# Mutating a minibinder against a Sphingomonadales glycosyltransferase

The target was a glycosyltransferase from Sphingomonadales, possibly a single domain of it: MSQPSLYIFCRWPAPGKAKTRLIPRFGEAGAAAIYAKLLQHTIAVARASGLPFELRVTGAEPDVFRSAFGEDLAITDQGDGSLSEKLARVPPPAIVIGSDCPGLTEQHLWAASDTLALEEVVIGPASDGGYYLLGYNSDARFAFEGIAWSTDKVFEQTLGRFTERGMRAGILPELSDVDEPDDLEEWPDFLP

The starting binder had 63 residues: MKAKIKVKLEPTEDGIIAWITVNVDGREFNLAELFKSKDEALAYKRGLEYAEEFLRDYEEKTR

This is the structural model for those sequences.
């Protein structure tokens, strides 16, 4: 069984464009700095996991990310299209994660990899009704079709796509994204 | 082998999530599926409970 590769979806931490719901409390520069810390944390976790990984980026050229976060990073531009189209470009076997969860650790990534040795699919649910992690051994492009990405239905809809195909999903512990200022109450180290 | 399966059914607006916890020799595995109807979810839960009971009984008889 092939080892899954890890794919980190992220954007450039640009003032005014990153974590815009944090801007009223922290300003454009502060919100961007918070996101940059979250991205740096996610990269550090990926390194600690020992899994092969790359970044799937938007908002700046790959070399800009390398200058800021590590010259050795493997990076691919996300390309054009919807989130569903961008996710569909990720080749299996894969573990796909965002870059918004301060509670993510390498134990979550190891658990995802271990789960894929037993199941075809693993999901890490987010407290807002989405997921922070989706892993799969085989083509999962069907799981991105018709997903209401801006809603609290994302996890449920995604799970349903797999169940319809006779697959159960391995489930990791729930994590919370940082999206609104109150989310940082538990995570003061990420404050600007 | 000590194996335990627990199935918790959680109704949602659009279906029922079956949350499955499997404990085998102190290791925990968590799984989920989404069903469109309560009858499907209940049949699924009963099936898992039967399978667990059957396998446990068989192992005790053949130890």
């Amino acid at each position: 069984m092939s080892q899954p590769s890890l794919y980190i979806f992220c954007r450039w931490p640009a003032p005014g464009k990153a974590k815009t719901r944090l801007i009223p409390r922290f300003g454009e520069a502060g919100a961007a700095a918070i996101y940059a810390k979250l991205l740096q944390h996610t990269i550090a976790v990926a390194r600690a996991s020992g899994l092969p990984f790359e970044l799937r980026v938007t908002g700046a050229e790959p070399d800009v990310f390398r200058s800021a976060f590590g010259e050795d990073l493997a990076i691919t531009d996300q390309g054009d299209g919807s989130l569903s189209e961008k996710l569909a470009r990720v080749p299996p076997p894969a573990i796909v994660i965002g870059s918004d969860c301060p509670g993510l650790t390498e134990q979550h990534l190891w658990a995802a990899s271990d789960t894929l040795a037993l199941e075809e699919v693993v999901i890490g649910p987010a407290s807002d009704g989405g997921y922070y992690l989706l892993g799969y051994n085989s083509d999962a492009r069907f799981a991105f079709e018709g997903i209401a990405w801006s809603t609290d239905k994302v996890f449920e809809q995604t799970l349903g796509r797999f169940t319809e195909r006779g697959m159960r999903a391995g489930i990791l512990p729930e994590l919370s994204d940082v999206d609104e200022p109150d989310d940082l109450e538990e995570w003061p180290d990420f404050l600007p | 082998m000590k194996a335990k399966i627990k199935v918790k059914l959680e109704p949602t607006e659009d279906g029922i999530i079956a949350w499955i916890t499997v404990n085998v020799d102190g290791r925990e595995f968590n799984l989920a599926e989404l069903f469109k109807s309560k009858d499907e979810a209940l049949a699924y839960k009963r099936g898992l409970e039967y399978a667990e009971e059957f396998l446990r009984d068989y192992e005790e008889k053949t130890r």

The site was an exposed target strand flanked by helices. The binder's third strand ran alongside it, with backbone hydrogen bonds from binder Asn30 and Ala32 to target Ile171 and Ala169. Nearby, the target offered a hydrophobic patch of Phe155, Leu159 and Ile171, while Leu118 and the charged Glu119, Lys153, Glu156 and Arg168 extended the surface. Throughout, residues numbered above 100 belong to the target and the rest to the binder.

Every structure here was modelled, and every verdict on binding is a prediction from those models rather than a measurement. Each step mutated the parent sequence, meaning the best design so far, and was compared with it.

## 1. Ile17 to Val, Ala32 to Glu, Leu34 to Asn

Predicted affinity decreased sharply with these mutations. In the parent, all three residues had touched target Leu159; the variant could not be placed reliably. Putting a charge and an amide against a hydrophobic patch was a plausible cause.

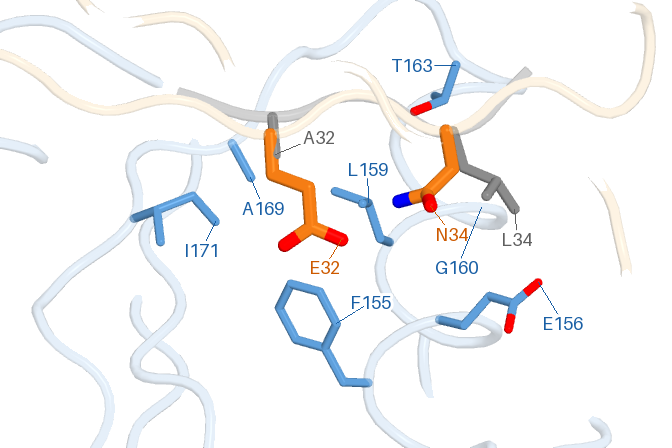
Leu34 to Asn and Ala32 to Glu, overlaid on the parent's pose near target Leu159, Thr163 and Ile171, with old side chains gray, new ones orange and target residues blue. In every panel, a dashed line is a polar contact in that particular model; the text goes by what most predictions agree on, which may be fewer bonds.

## 2. Asn30 to Gln, Asp57 to Arg

The predicted effect was neutral, and the parent sequence stayed. Gln30 kept the hydrogen bond to target Ile171 and added some packing there. Because that bond uses the backbone, it probably tolerated a longer amide. Position 57, on the binder's helix, made no lasting contact either way.

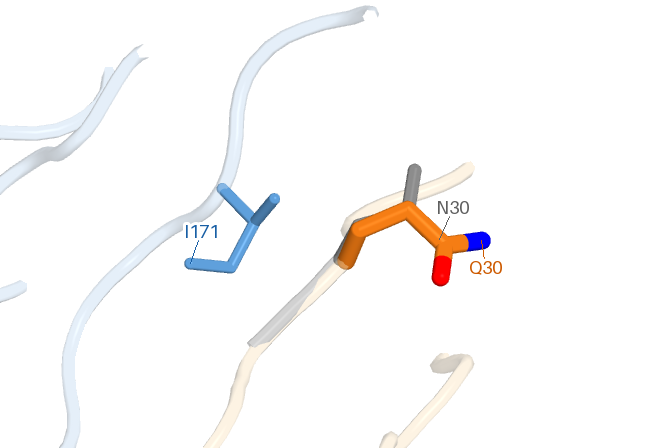
Asn30 to Gln beside target Ile171.

## 3. Leu31 to Asp, Ala32 to Phe

The modelled interaction got much weaker, and no dependable binding arrangement emerged. Leu31 had rested against target Glu119 and Arg168, so aspartate may have given up packing while repelling the glutamate. Phenylalanine may also have been too large for Ala32's place against Leu159 and Ile171.

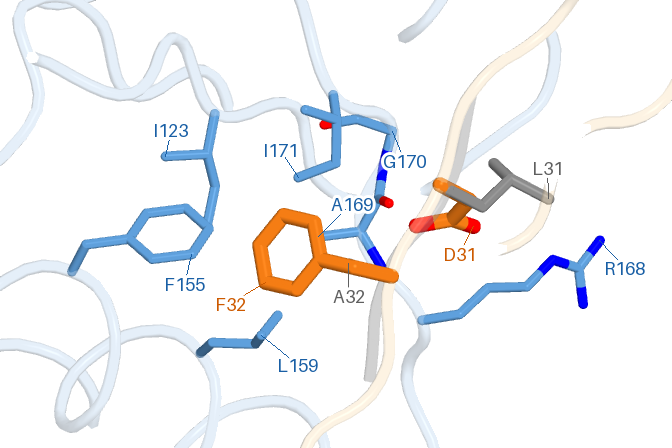
Ala32 to Phe and Leu31 to Asp, overlaid on the parent's pose near target Leu159, Arg168 and Ile171.

## 4. Trp19 to Phe, Ala32 to Ile, Leu34 to Lys

This trio had a strongly negative predicted effect. Trp19, on the binder's second strand, had covered target Phe155 and Ile171. The variant's placement was uncertain, but a smaller ring, a branched residue at 32 and a charge near Leu159 could each have disturbed the hydrophobic fit.

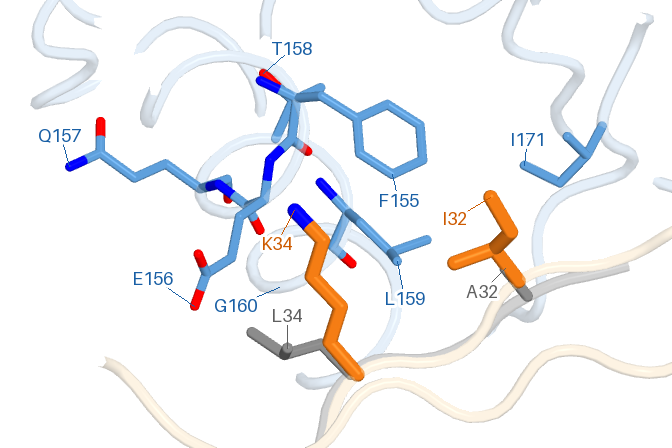
Ala32 to Ile and Leu34 to Lys, overlaid on the parent's pose near target Glu156, Leu159 and Ile171.

## 5. Thr12 to Tyr, Trp19 to Leu, Leu31 to Tyr

A large decrease in predicted affinity followed. Thr12 had hydrogen-bonded to target Glu156 from a loop, while Trp19 and Leu31 supplied packing. Leucine probably covered less than tryptophan had, though without a trustworthy complex the cause stayed open.

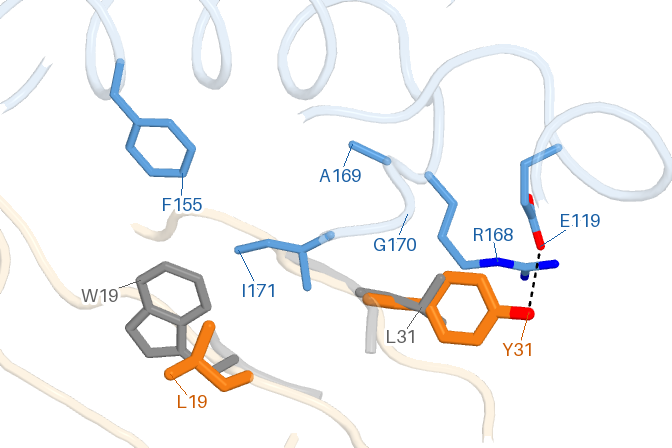
Leu31 to Tyr and Trp19 to Leu, with target Glu119, Phe155, Arg168 and Ile171.

## 6. Ile17 to Ser, Phe29 to Ala, Tyr44 to Asn

Here the modelled interaction got weaker. Ser17 no longer reached target Leu159, and Ala29 lost Leu118, suggesting that the larger hydrophobic side chains had been useful. Position 44 stayed off the interface. Loop contacts from Thr12 to Glu156 and from Glu13 to Lys153 also disappeared, although Leu34 gained some packing.

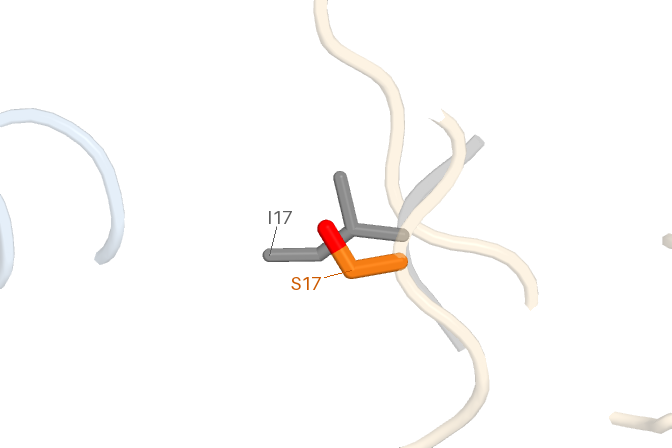
Ile17 to Ser, with the parent overlaid on the new pose and no target residue near enough to draw.

## 7. Trp19 to Phe, Ala32 to Val

Predicted affinity decreased. Phe19 still touched target Ile171 but lost Phe155. Val32 kept alanine's contacts and added packing against Ala169, while Leu34 came away from Gly160. Either the smaller ring or crowding by valine could have been responsible.

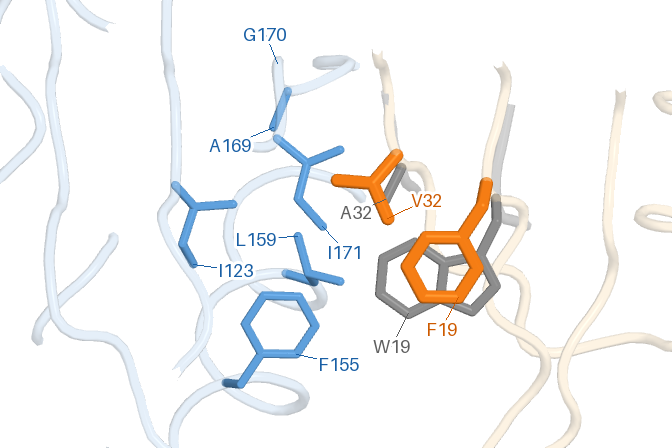
Ala32 to Val and Trp19 to Phe, with target Phe155, Leu159, Ala169 and Ile171.

## 8. Ala32 to Lys, Leu34 to Ala

The predicted effect was heavily negative, leaving the binder without a convincing position. Both original residues had met target Leu159. Lysine presumably brought too much length and charge to that patch, while alanine removed most of Leu34's packing surface.

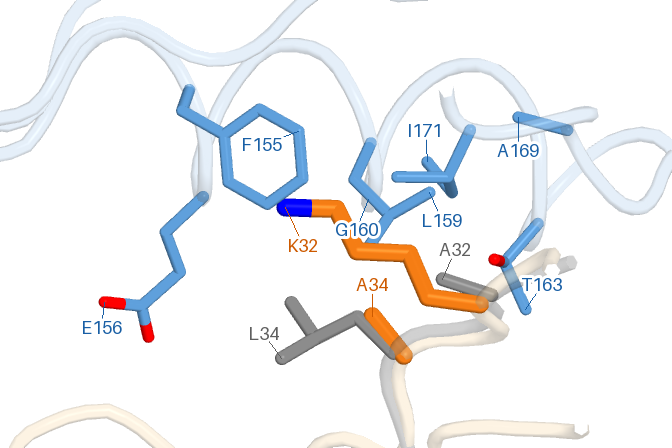
Ala32 to Lys and Leu34 to Ala, overlaid on the parent's pose near target Leu159, Gly160 and Ile171.

## 9. Asp14 to Tyr, Trp19 to Val, Ala32 to Leu

These mutations made the modelled interaction far weaker, and its geometry was unreliable. Tyrosine could not reproduce Asp14's salt bridge to target Lys153. Shrinking residue 19 while enlarging residue 32 kept both hydrophobic, hinting that shape mattered as well as greasiness.

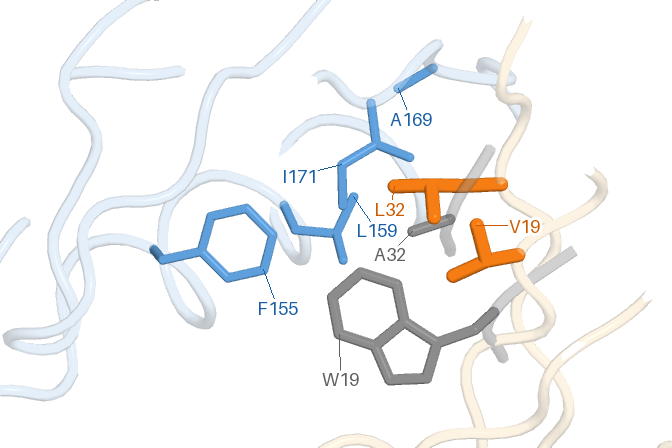
Ala32 to Leu and Trp19 to Val, with target Phe155, Leu159, Ala169 and Ile171.

## 10. Phe29 to Trp, Tyr50 to Ser

Predicted affinity increased, and both mutations entered the parent sequence. Phe29 had touched only target Leu118, whereas tryptophan's larger ring also reached Asp114 and Thr115. Salt bridges appeared from binder Arg27 to Asp114 and from Lys36 to Glu164. Wider coverage was a likely contributor, but Ser50, though not in regular contact, could have helped indirectly.

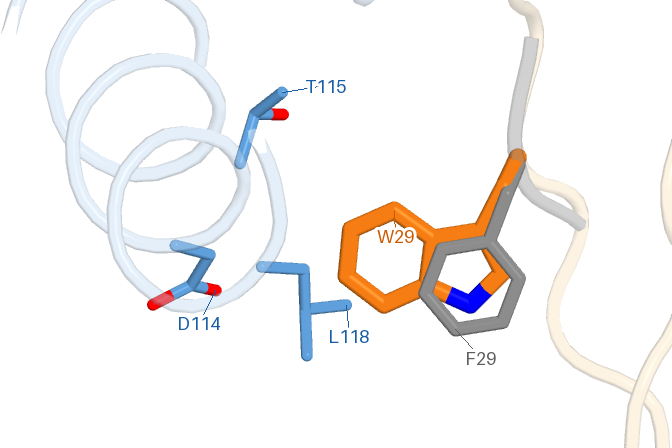
Phe29 to Trp beside target Asp114, Thr115 and Leu118.

## 11. Leu31 to His, Ala32 to Gly

The pair decreased predicted affinity steeply and was dropped. His31 hydrogen-bonded to target Glu119 and touched Ala169 and Gly170, but left Arg168. Gly32 kept its backbone bond yet lost Leu159 and Ile171, and the Lys36 salt bridge vanished. Alanine's lone methyl group may therefore have mattered, along with its stiffer backbone.

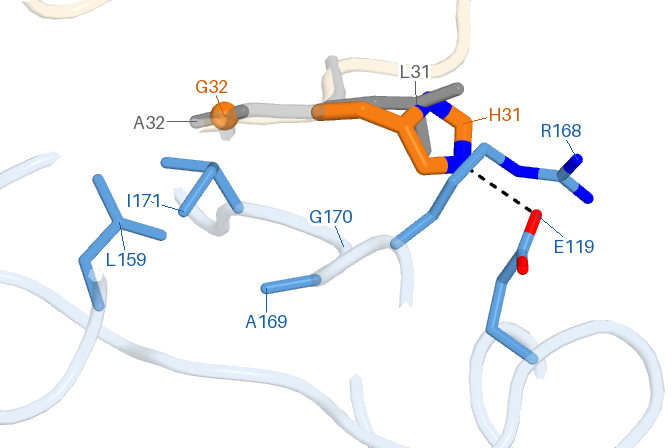
Leu31 to His and Ala32 to Gly, with target Glu119, Leu159, Arg168 and Ile171.

## 12. Asp14 to Glu, Asp57 to Lys

The modelled interaction got stronger, making this the parent sequence. The longer Glu14 traded a salt bridge with target Lys153 for packing against Lys153, Glu156 and Gln157, and its charge no longer crowded Glu156. Binder Glu13 and Phe35 gained packing too. Lys57 had no consistent partner, but reversing its charge may have suited the target's acidic residues.

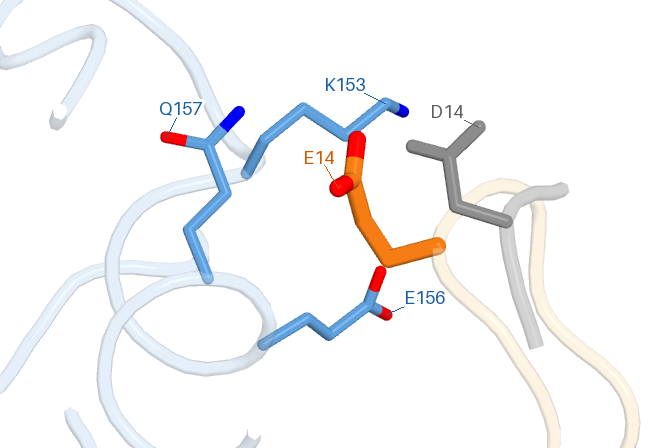
Asp14 to Glu beside target Lys153, Glu156 and Gln157.

## 13. Asn30 to Asp, Glu33 to Leu

A strongly negative predicted effect ruled this pair out. Asn30 had bonded to target Ile171, and Glu33 had lain against Thr163 and Arg168. Adding a charge at the strand pairing or removing one near Arg168 might have hurt, but no credible complex was available to tell.

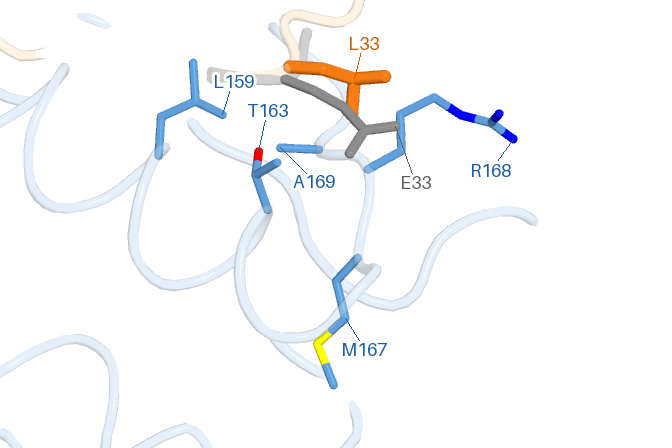
Glu33 to Leu, overlaid on the parent's pose near target Thr163, Met167 and Arg168.

## 14. Ser37 to Thr, Lys61 to Tyr

Predicted affinity was essentially unchanged, so neither mutation was kept. Loop position 37 and helix position 61 did not consistently engage the target before or after, which fitted the result.

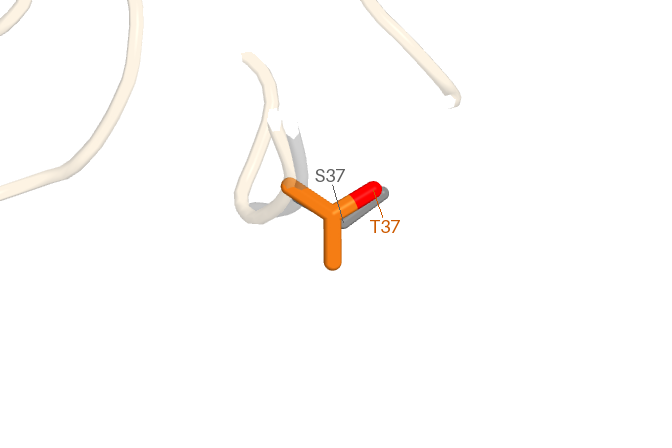
Ser37 to Thr, with no target residue close enough to show.

## 15. Arg27 to Leu, Glu33 to Tyr, Phe35 to Asp

The predicted effect was positive, and all three were carried forward. Tyr33 kept contact with target Thr163 and Arg168, and aromatic rings often sit well against arginine. Binder Ser50 gained a backbone hydrogen bond to Arg168, and Asn30 gained packing against Ile171. However, Leu27 lost the Asp114 salt bridge, Asp35 left Thr163, and Thr12 left Glu156, so the contacts did not fully explain the gain.

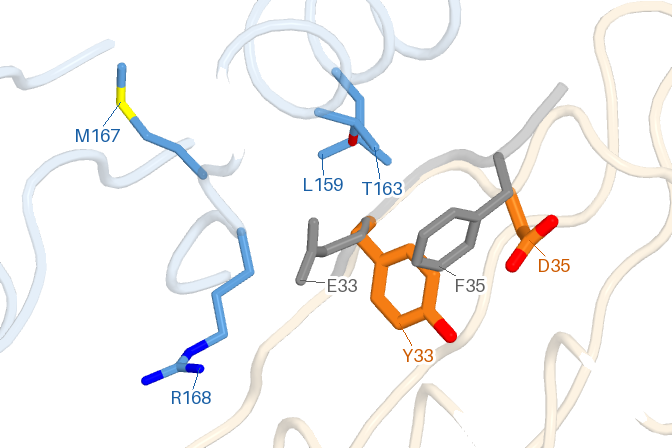
Glu33 to Tyr and Phe35 to Asp, with target Leu159, Thr163, Met167 and Arg168.

## The resulting design

Step 15 gave the best design overall, with predicted affinity far above the start: MKAKIKVKLEPTEEGIIAWITVNVDGLEWNLAYLDKSKDEALAYKRGLESAEEFLRKYEEKTR

In its confidently modelled complex, the binder's helix also joined the interface. Glu53 formed a salt bridge with target Arg168 and Lys57 with Glu119, while Phe54 and Lys61 touched Leu118. Some earlier gains did not persist: Trp29 contacted only Leu118, and Glu14's charge sat close to Glu156.

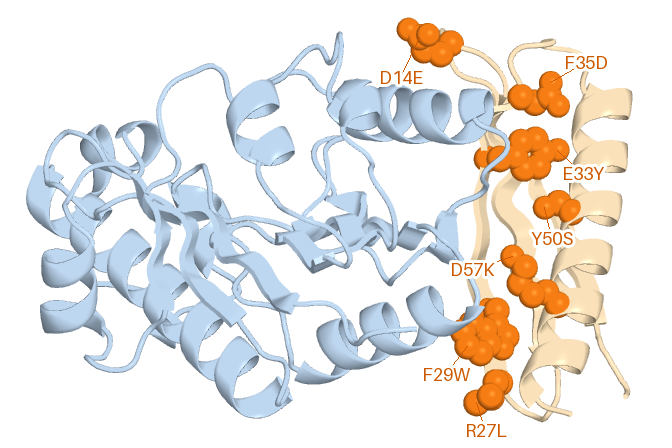
The final complex, with the target pale blue, the binder pale orange and side chains that differ from the start as orange spheres.

## What this target wants

The predictions favor a binder strand that pairs with target Ala169 and Ile171 through the backbone at positions 32 and 30. Around it, they favor small Ala32, broad Trp19, and aliphatic Ile17 and Leu34 over the hydrophobic patch, with Leu31 against Glu119 and Arg168. At the margins, predicted gains came with aromatics at 29 and 33, glutamate at 14 and lysine at 57.

The models argue against shrinking Trp19 or putting polar residues at 17, 31 or 34. Every variant that replaced Ala32, whether with something larger or with glycine, also lost predicted affinity. Since mutations always came in groups, each of these single-position preferences remains an inference.